# Side-chain requirements of a nanobody interface on a bacterial PilT domain protein

The surface covered by the nanobody was a largely hydrophobic patch among the helices of the target, a bacterial PilT domain protein, bordered by charged side chains and a polar loop. All structures and outcomes described here were computed from models of the complex, and none was measured.

Target sequence: MNVKAFIDTNIFVYAAIQAADSLAKRESAVALLNSPTRYVVSTQVLNEFAAVLLKKKFSDKLIRTRVESIANECSIAVVDMKTIRLGWDLRQRYNLSLWDSLIAASALIAKCTILYTEDMQNGLLIDNSLHVVNPF

Starting nanobody: QVKLEESGGGLVQAGGSLRLSCAASGRGFSTNSYGWFRQTPGKERELVAAILRILLIIHYADSVKGRFTISRDNAKSTVYLQMNSLKPEDTAVYYCAARDSETKGQYWGPGTQVTVSS

Numbering runs sequentially along each chain and follows no antibody scheme. Initially, the binder's CDR2 placed Ile54 and Leu55 against the patch around target Phe12 and Ile70, while its CDR3 met target residues Asn34 to Arg38 and Glu73. All substitutions were in the binder, and each variant was built on and compared with the current lead, the best design up to that point.

## 1. Arg53 to Lys, Ile54 to Leu and Ser101 to Lys

Carrying Arg53 to Lys, Ile54 to Leu and Ser101 to Lys, the nanobody was predicted to bind more weakly than the starting design. The two CDR2 positions kept their partners. Lys101 hydrogen-bonded to the backbone of target Asn72, but the serine's bonds to target Arg38 and Glu73 were gone, as was the salt bridge from binder Lys104 to Glu73. Disruption of this polar network may explain the decline.

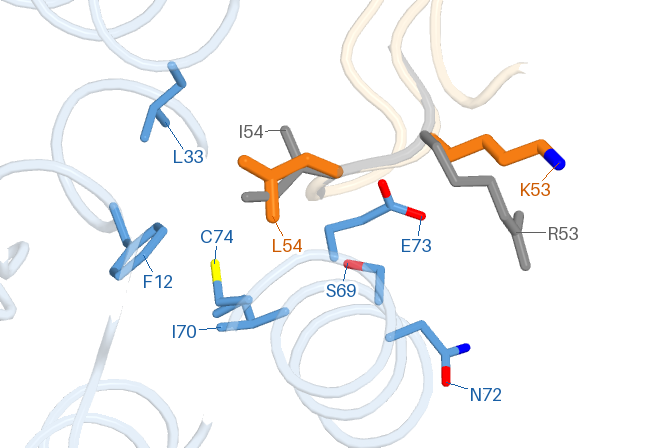
Ile54 to Leu and Arg53 to Lys near target Phe12, Ile70 and Glu73, with old side chains gray, new ones orange and target residues blue. These views use one predicted model apiece and draw its polar contacts as dashes; the text follows the consensus of the predictions, so the two can differ.

## 2. Arg53 to Tyr

What Arg53 to Tyr produced in the model was tighter binding. The arginine had packed only against target Glu73, whereas the tyrosine also covered Ser69 and Asn72, and binder Ser101 gained a hydrogen bond to Asn72. A flat ring probably suited this helical surface better than a flexible charged chain. This variant became the current lead.

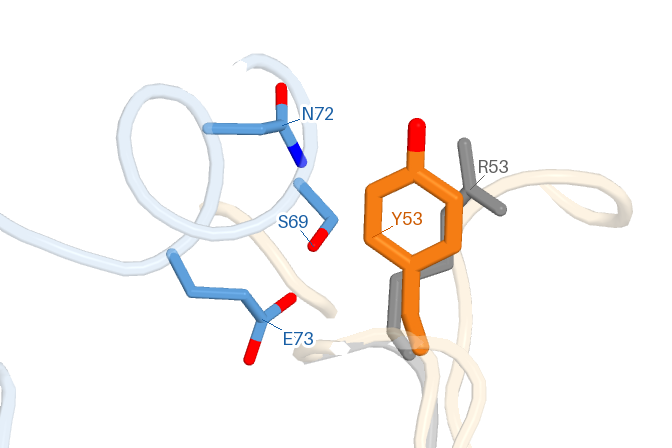
Arg53 to Tyr beside target Ser69, Asn72 and Glu73.

## 3. Tyr53 to Gln, Ile58 to Thr and Gln106 to Arg

With Tyr53 to Gln, Ile58 to Thr and Gln106 to Arg in place, affinity was expected to fall. Gln53 only grazed target Ser69 and Glu73, and binder Ser101 lost its bond to target Asn72. Positions 58 and 106 had little or no contact before or after, making loss of the ring the likeliest cause.

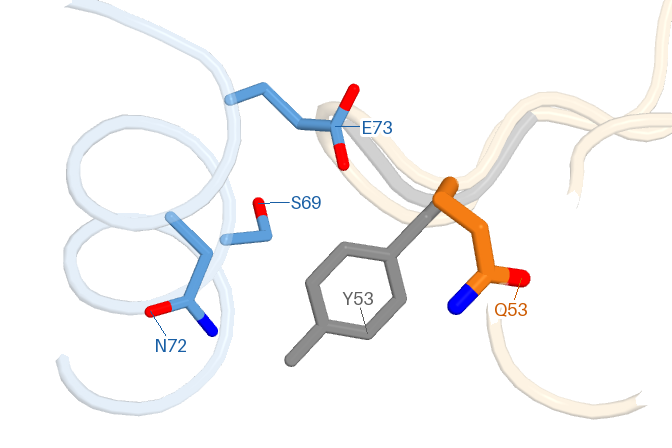
Tyr53 to Gln beside target Ser69, Asn72 and Glu73.

## 4. Tyr53 to Trp, Ile54 to Leu and Ser101 to Asn

With Tyr53 to Trp, Ile54 to Leu and Ser101 to Asn, predicted binding weakened sharply. All three original residues had touched target Glu73, so the changes converged on one spot. The variant could not be placed reliably on the target, leaving their separate effects unknown.

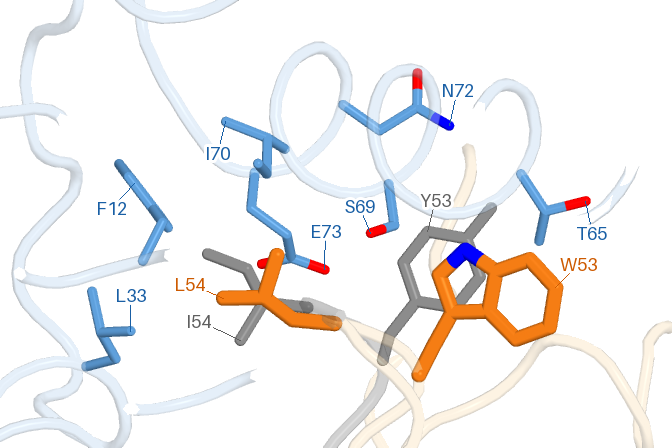
Ile54 to Leu and Tyr53 to Trp near target Leu33, Ile70 and Glu73.

## 5. Lys104 to Gln

With Lys104 to Gln, the modelled association seemed to deteriorate. The CDR3 lysine had formed a salt bridge with target Glu73 and a hydrogen bond to its backbone. The neutral glutamine made neither and merely brushed target Pro36 and Arg38. In this background, those bonds apparently outweighed the lysine's repulsion from Arg38.

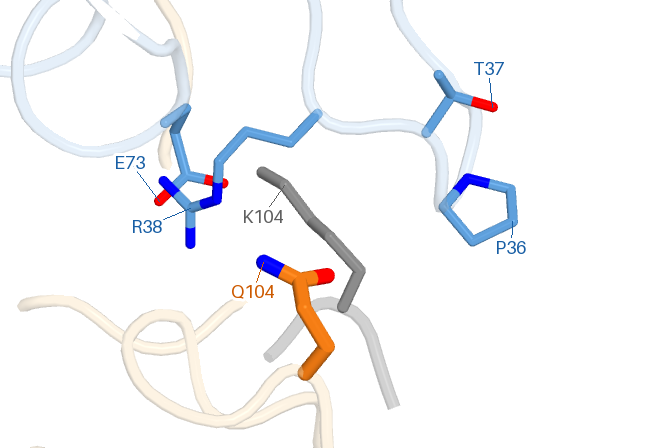
Lys104 to Gln near target Pro36, Arg38 and Glu73.

## 6. Arg99 to His

Introducing Arg99 to His gave a steep decline in computed binding. The CDR3 arginine had hydrogen-bonded to target Asn34 and lain against Ser35 and Pro36. Histidine lost the bond and scarcely reached the loop, perhaps because its rigid ring presented polar atoms at an unsuitable angle.

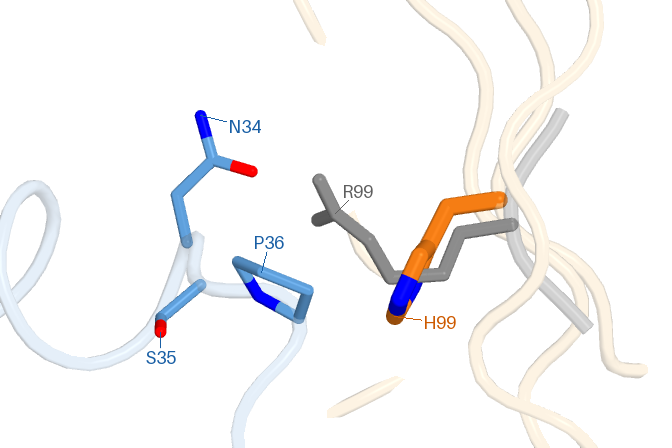
Arg99 to His beside target Asn34, Ser35 and Pro36.

## 7. His59 to Trp and Gly105 to Ser

Carrying His59 to Trp and Gly105 to Ser, the nanobody was predicted to be a stronger binder. In CDR2, Trp59 kept the histidine's packing on target Val30 and added a hydrogen bond to Glu27, while binder Asp62 no longer lay close to that like-charged glutamate. Position 105 made no lasting contact, so the indole was the more plausible contributor, although it was not tested alone. Both substitutions entered the current lead.

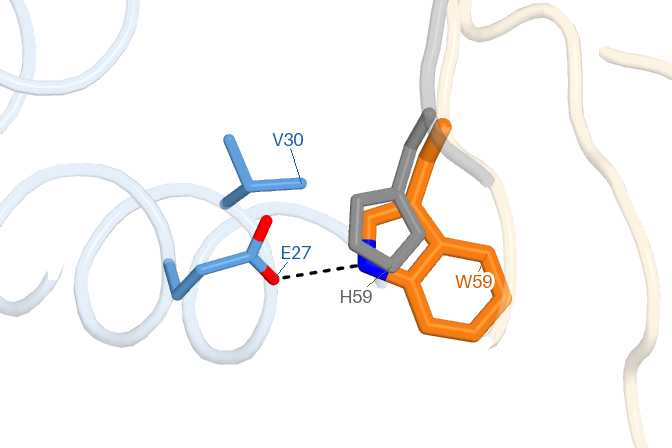
His59 to Trp beside target Glu27 and Val30.

## 8. Tyr53 to Arg and Ile58 to Thr

What Tyr53 to Arg and Ile58 to Thr produced was much weaker predicted binding. The restored arginine gave up target Ser69 and Asn72, keeping only Glu73, and binder Ser101 lost its bond to Asn72. Position 58 stayed at the fringe, near target Arg26. The result again suggested that the tyrosine mattered.

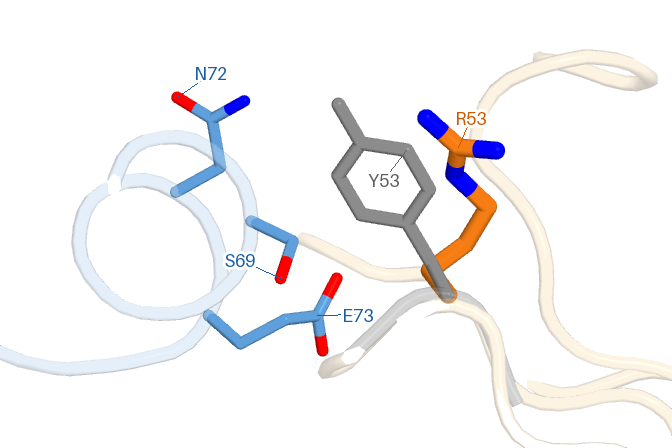
Tyr53 to Arg beside target Ser69, Asn72 and Glu73.

## 9. Ile54 to Met, Leu55 to Asn and Glu102 to Lys

Once the binder carried Ile54 to Met, Leu55 to Asn and Glu102 to Lys, its computed affinity fell. Leu55 had nestled among target Phe12, Ala15, Phe49, Arg66 and Ile70, but the polar asparagine held no stable contact. Met54 shifted from target Leu33, Ile70 and Glu73 to Ser69 and Asn72, and Lys102 lost the backbone bond to target Arg38. Withdrawal of both aliphatic side chains from the hydrophobic patch was probably the main cost.

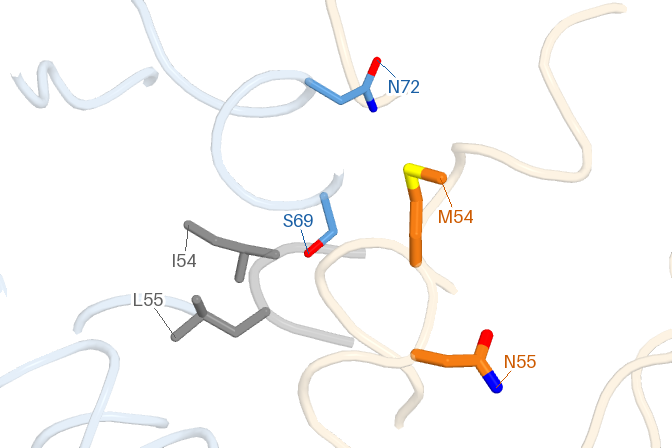
Leu55 to Asn and Ile54 to Met near target Ser69 and Asn72, with the old binder laid onto the new pose.

## 10. Leu55 to Ile, Arg99 to Asn and Lys104 to Gln

With Leu55 to Ile, Arg99 to Asn and Lys104 to Gln, predicted binding improved. Ile55 exchanged target Phe49 for Ala16 and moved its backbone bond from Ser69 to Arg66. Binder Ile54 gained packing on target Phe12 and a main-chain bond with Ile70, although binder Trp59 lost its bond to Glu27.

Asn99 preserved the hydrogen bond to target Asn34. Gln104 gave up the salt bridge to target Glu73 but bonded to the backbone of Arg38 without charge repulsion. Because Lys104 to Gln had been unfavorable alone, its effect seemed to depend on its surroundings. All three substitutions passed into the current lead.

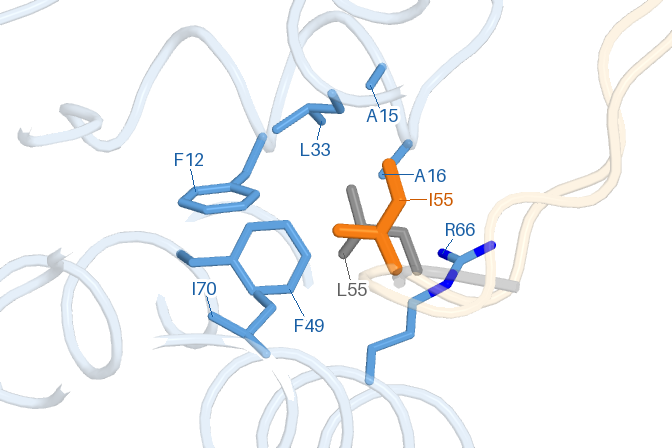
Leu55 to Ile among target Phe12, Ala15, Ala16, Arg66 and Ile70.

## 11. Gln104 to Trp

With Gln104 to Trp, the modelled association seemed to deteriorate severely, and no dependable pose emerged. The bulky indole may have been unable to reproduce the glutamine's close approach to the backbone of target Arg38.

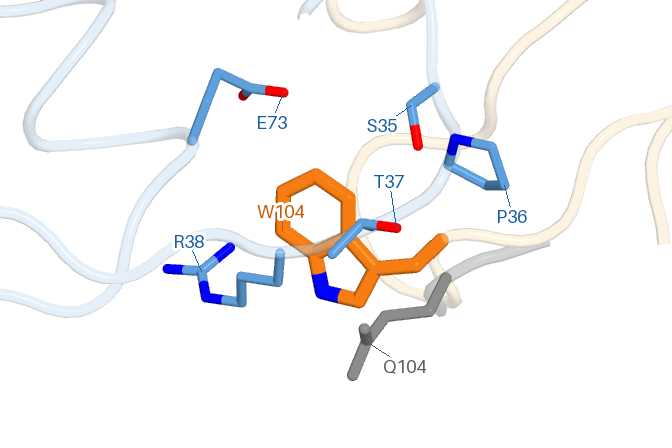
Gln104 to Trp near target Pro36, Arg38 and Glu73, with the variant laid onto the earlier design's pose.

## 12. Ile55 to Tyr, Asn99 to Arg and Ser101 to Asn

Introducing Ile55 to Tyr, Asn99 to Arg and Ser101 to Asn brought a large decline in predicted binding and left the pose uncertain. Arginine had been accommodated at position 99 earlier. Crowding of the hydrophobic patch by Tyr55, or loss of the serine's bond to target Glu73, was therefore a likelier cause, though neither was isolated.

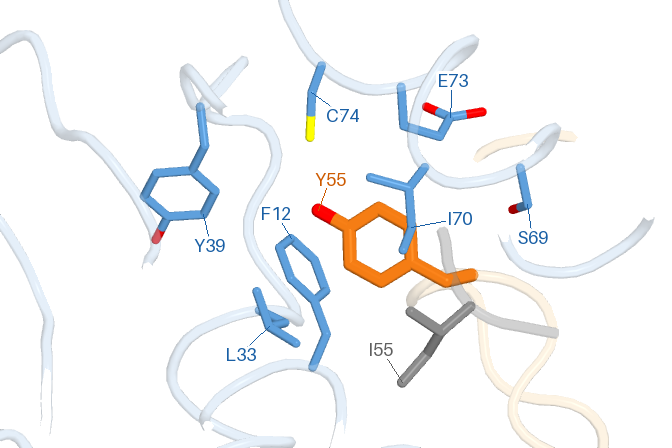
Ile55 to Tyr near target Phe12, Leu33 and Ile70.

## 13. Thr31 to Gln, Leu56 to Val and Ser101 to Tyr

Carrying Thr31 to Gln, Leu56 to Val and Ser101 to Tyr, the nanobody was expected to bind less well than the current lead. Tyr101 packed against target Pro36 and Glu73 but lacked the serine's hydrogen bond to the latter. The shorter Val56 no longer reached target Ser69, and CDR1 position 31 lost its faint contact with Glu73. Any of these losses could have contributed.

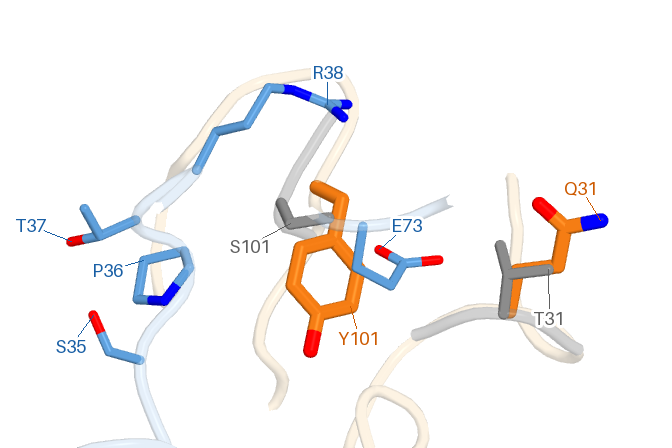
Ser101 to Tyr and Thr31 to Gln near target Pro36, Arg38 and Glu73.

## 14. Ile55 to Leu

What Ile55 to Leu produced was essentially unaltered predicted binding, and the current lead kept its isoleucine. Leucine traded target Ala15 and Ala16 for Phe49 and a backbone bond to Ser69, while binder Ile54 lost its main-chain bond with target Ile70. The near equivalence of the isomers suggested that the gain in variant 10 came mostly from the CDR3 pair.

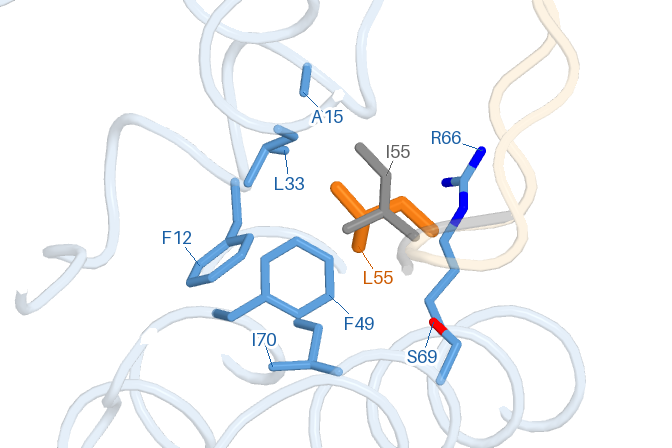
Ile55 to Leu among target Phe12, Ala15, Phe49 and Ile70.

## 15. Asp100 to Met

When the binder carried Asp100 to Met, its computed affinity fell markedly and no credible pose was found. The aspartate had only skimmed target Pro36, so the contacts did not explain the result. It may have helped to hold CDR3 in shape.

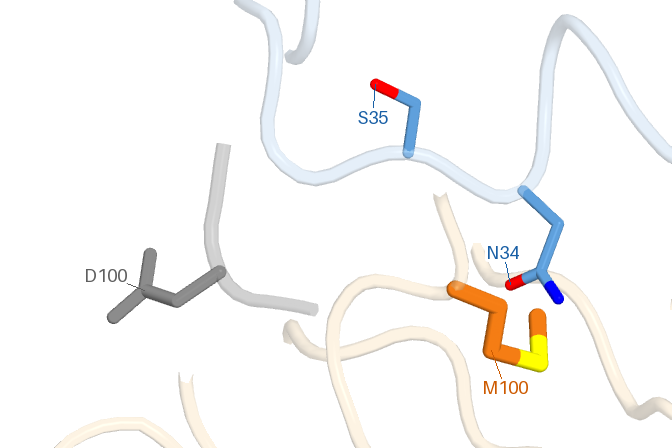
Asp100 to Met near target Asn34 and Ser35, with the variant laid onto the earlier design's pose.

## 16. Leu52 to Phe

With Leu52 to Phe, predicted binding weakened greatly, and the complex could not be modelled with confidence. The CDR2 leucine had rested against target Val30 and Asn34, where there may have been too little room for a rigid ring.

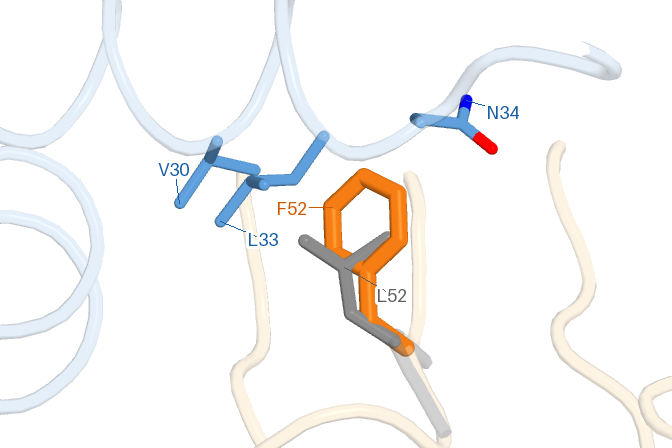
Leu52 to Phe beside target Val30, Leu33 and Asn34.

## 17. Ile54 to Val, Asn99 to Ile and Glu102 to Gln

With Ile54 to Val, Asn99 to Ile and Glu102 to Gln, the modelled association seemed far poorer, and no reliable pose remained. Valine would fill less of the space between target Phe12, Leu33 and Ile70, and an isoleucine side chain cannot hydrogen-bond to target Asn34. Either could have been responsible, whereas Glu102 had hardly touched the target.

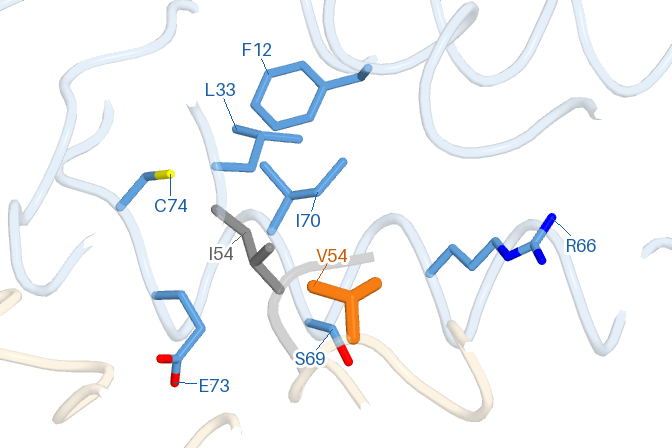
Ile54 to Val near target Phe12, Leu33 and Ile70, with the variant laid onto the earlier design's pose.

## 18. Leu56 to Phe

Introducing Leu56 to Phe led to a pronounced decline in predicted binding, with no trustworthy pose. The CDR2 leucine had lain along target Thr65, Arg66 and Ser69. Phenylalanine is also hydrophobic, so size or shape was the probable obstacle.

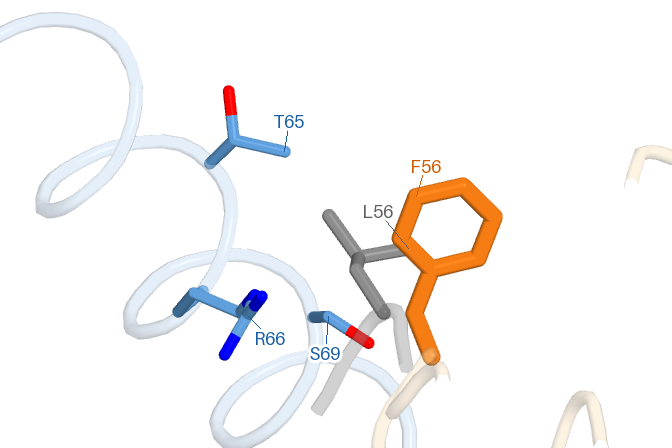
Leu56 to Phe beside target Thr65, Arg66 and Ser69.

## The final design and what the target wants

Variant 10 was the best overall, with a confidently modelled interface and far better predicted binding than the start. It carried Arg53 to Tyr, Leu55 to Ile, His59 to Trp, Arg99 to Asn, Lys104 to Gln and Gly105 to Ser.

Final nanobody: QVKLEESGGGLVQAGGSLRLSCAASGRGFSTNSYGWFRQTPGKERELVAAILYIILIIWYADSVKGRFTISRDNAKSTVYLQMNSLKPEDTAVYYCAANDSETQSQYWGPGTQVTVSS

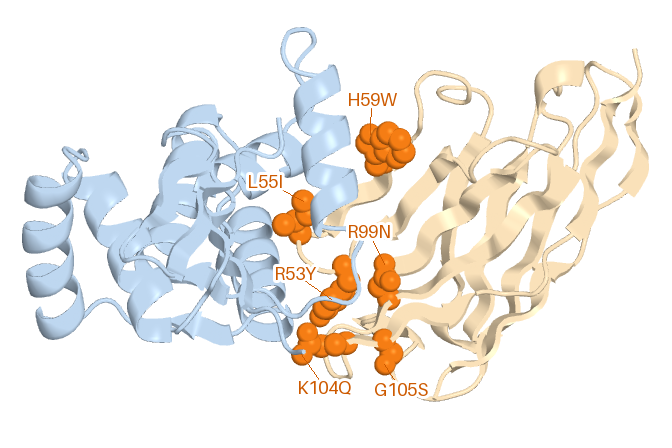
The whole final complex, with the target pale blue, the binder pale orange and side chains differing from the start as orange spheres.

The predictions favored an aliphatic core in the binder's CDR2: isoleucine at 54 and isoleucine or leucine at 55 against target Phe12 and Ile70, flanked by leucines at 52 and 56. Aromatic residues were favored at its edges, with Tyr53 on target Glu73 and Trp59 over target Arg26, Glu27 and Val30.

In CDR3, the predictions favored polar side chains able to make particular hydrogen bonds: Asn99 to target Asn34, Ser101 to Glu73 and, in the company of Asn99, Gln104 to the backbone of Arg38. Asp100 was best retained despite its slight contact.

They argued against phenylalanine at binder positions 52 and 56, histidine at 99, methionine at 100 and tryptophan at 104. Replacing Ile54 or Ser101, or placing asparagine or tyrosine at 55, also appeared unfavorable, although those changes were tested only in combination.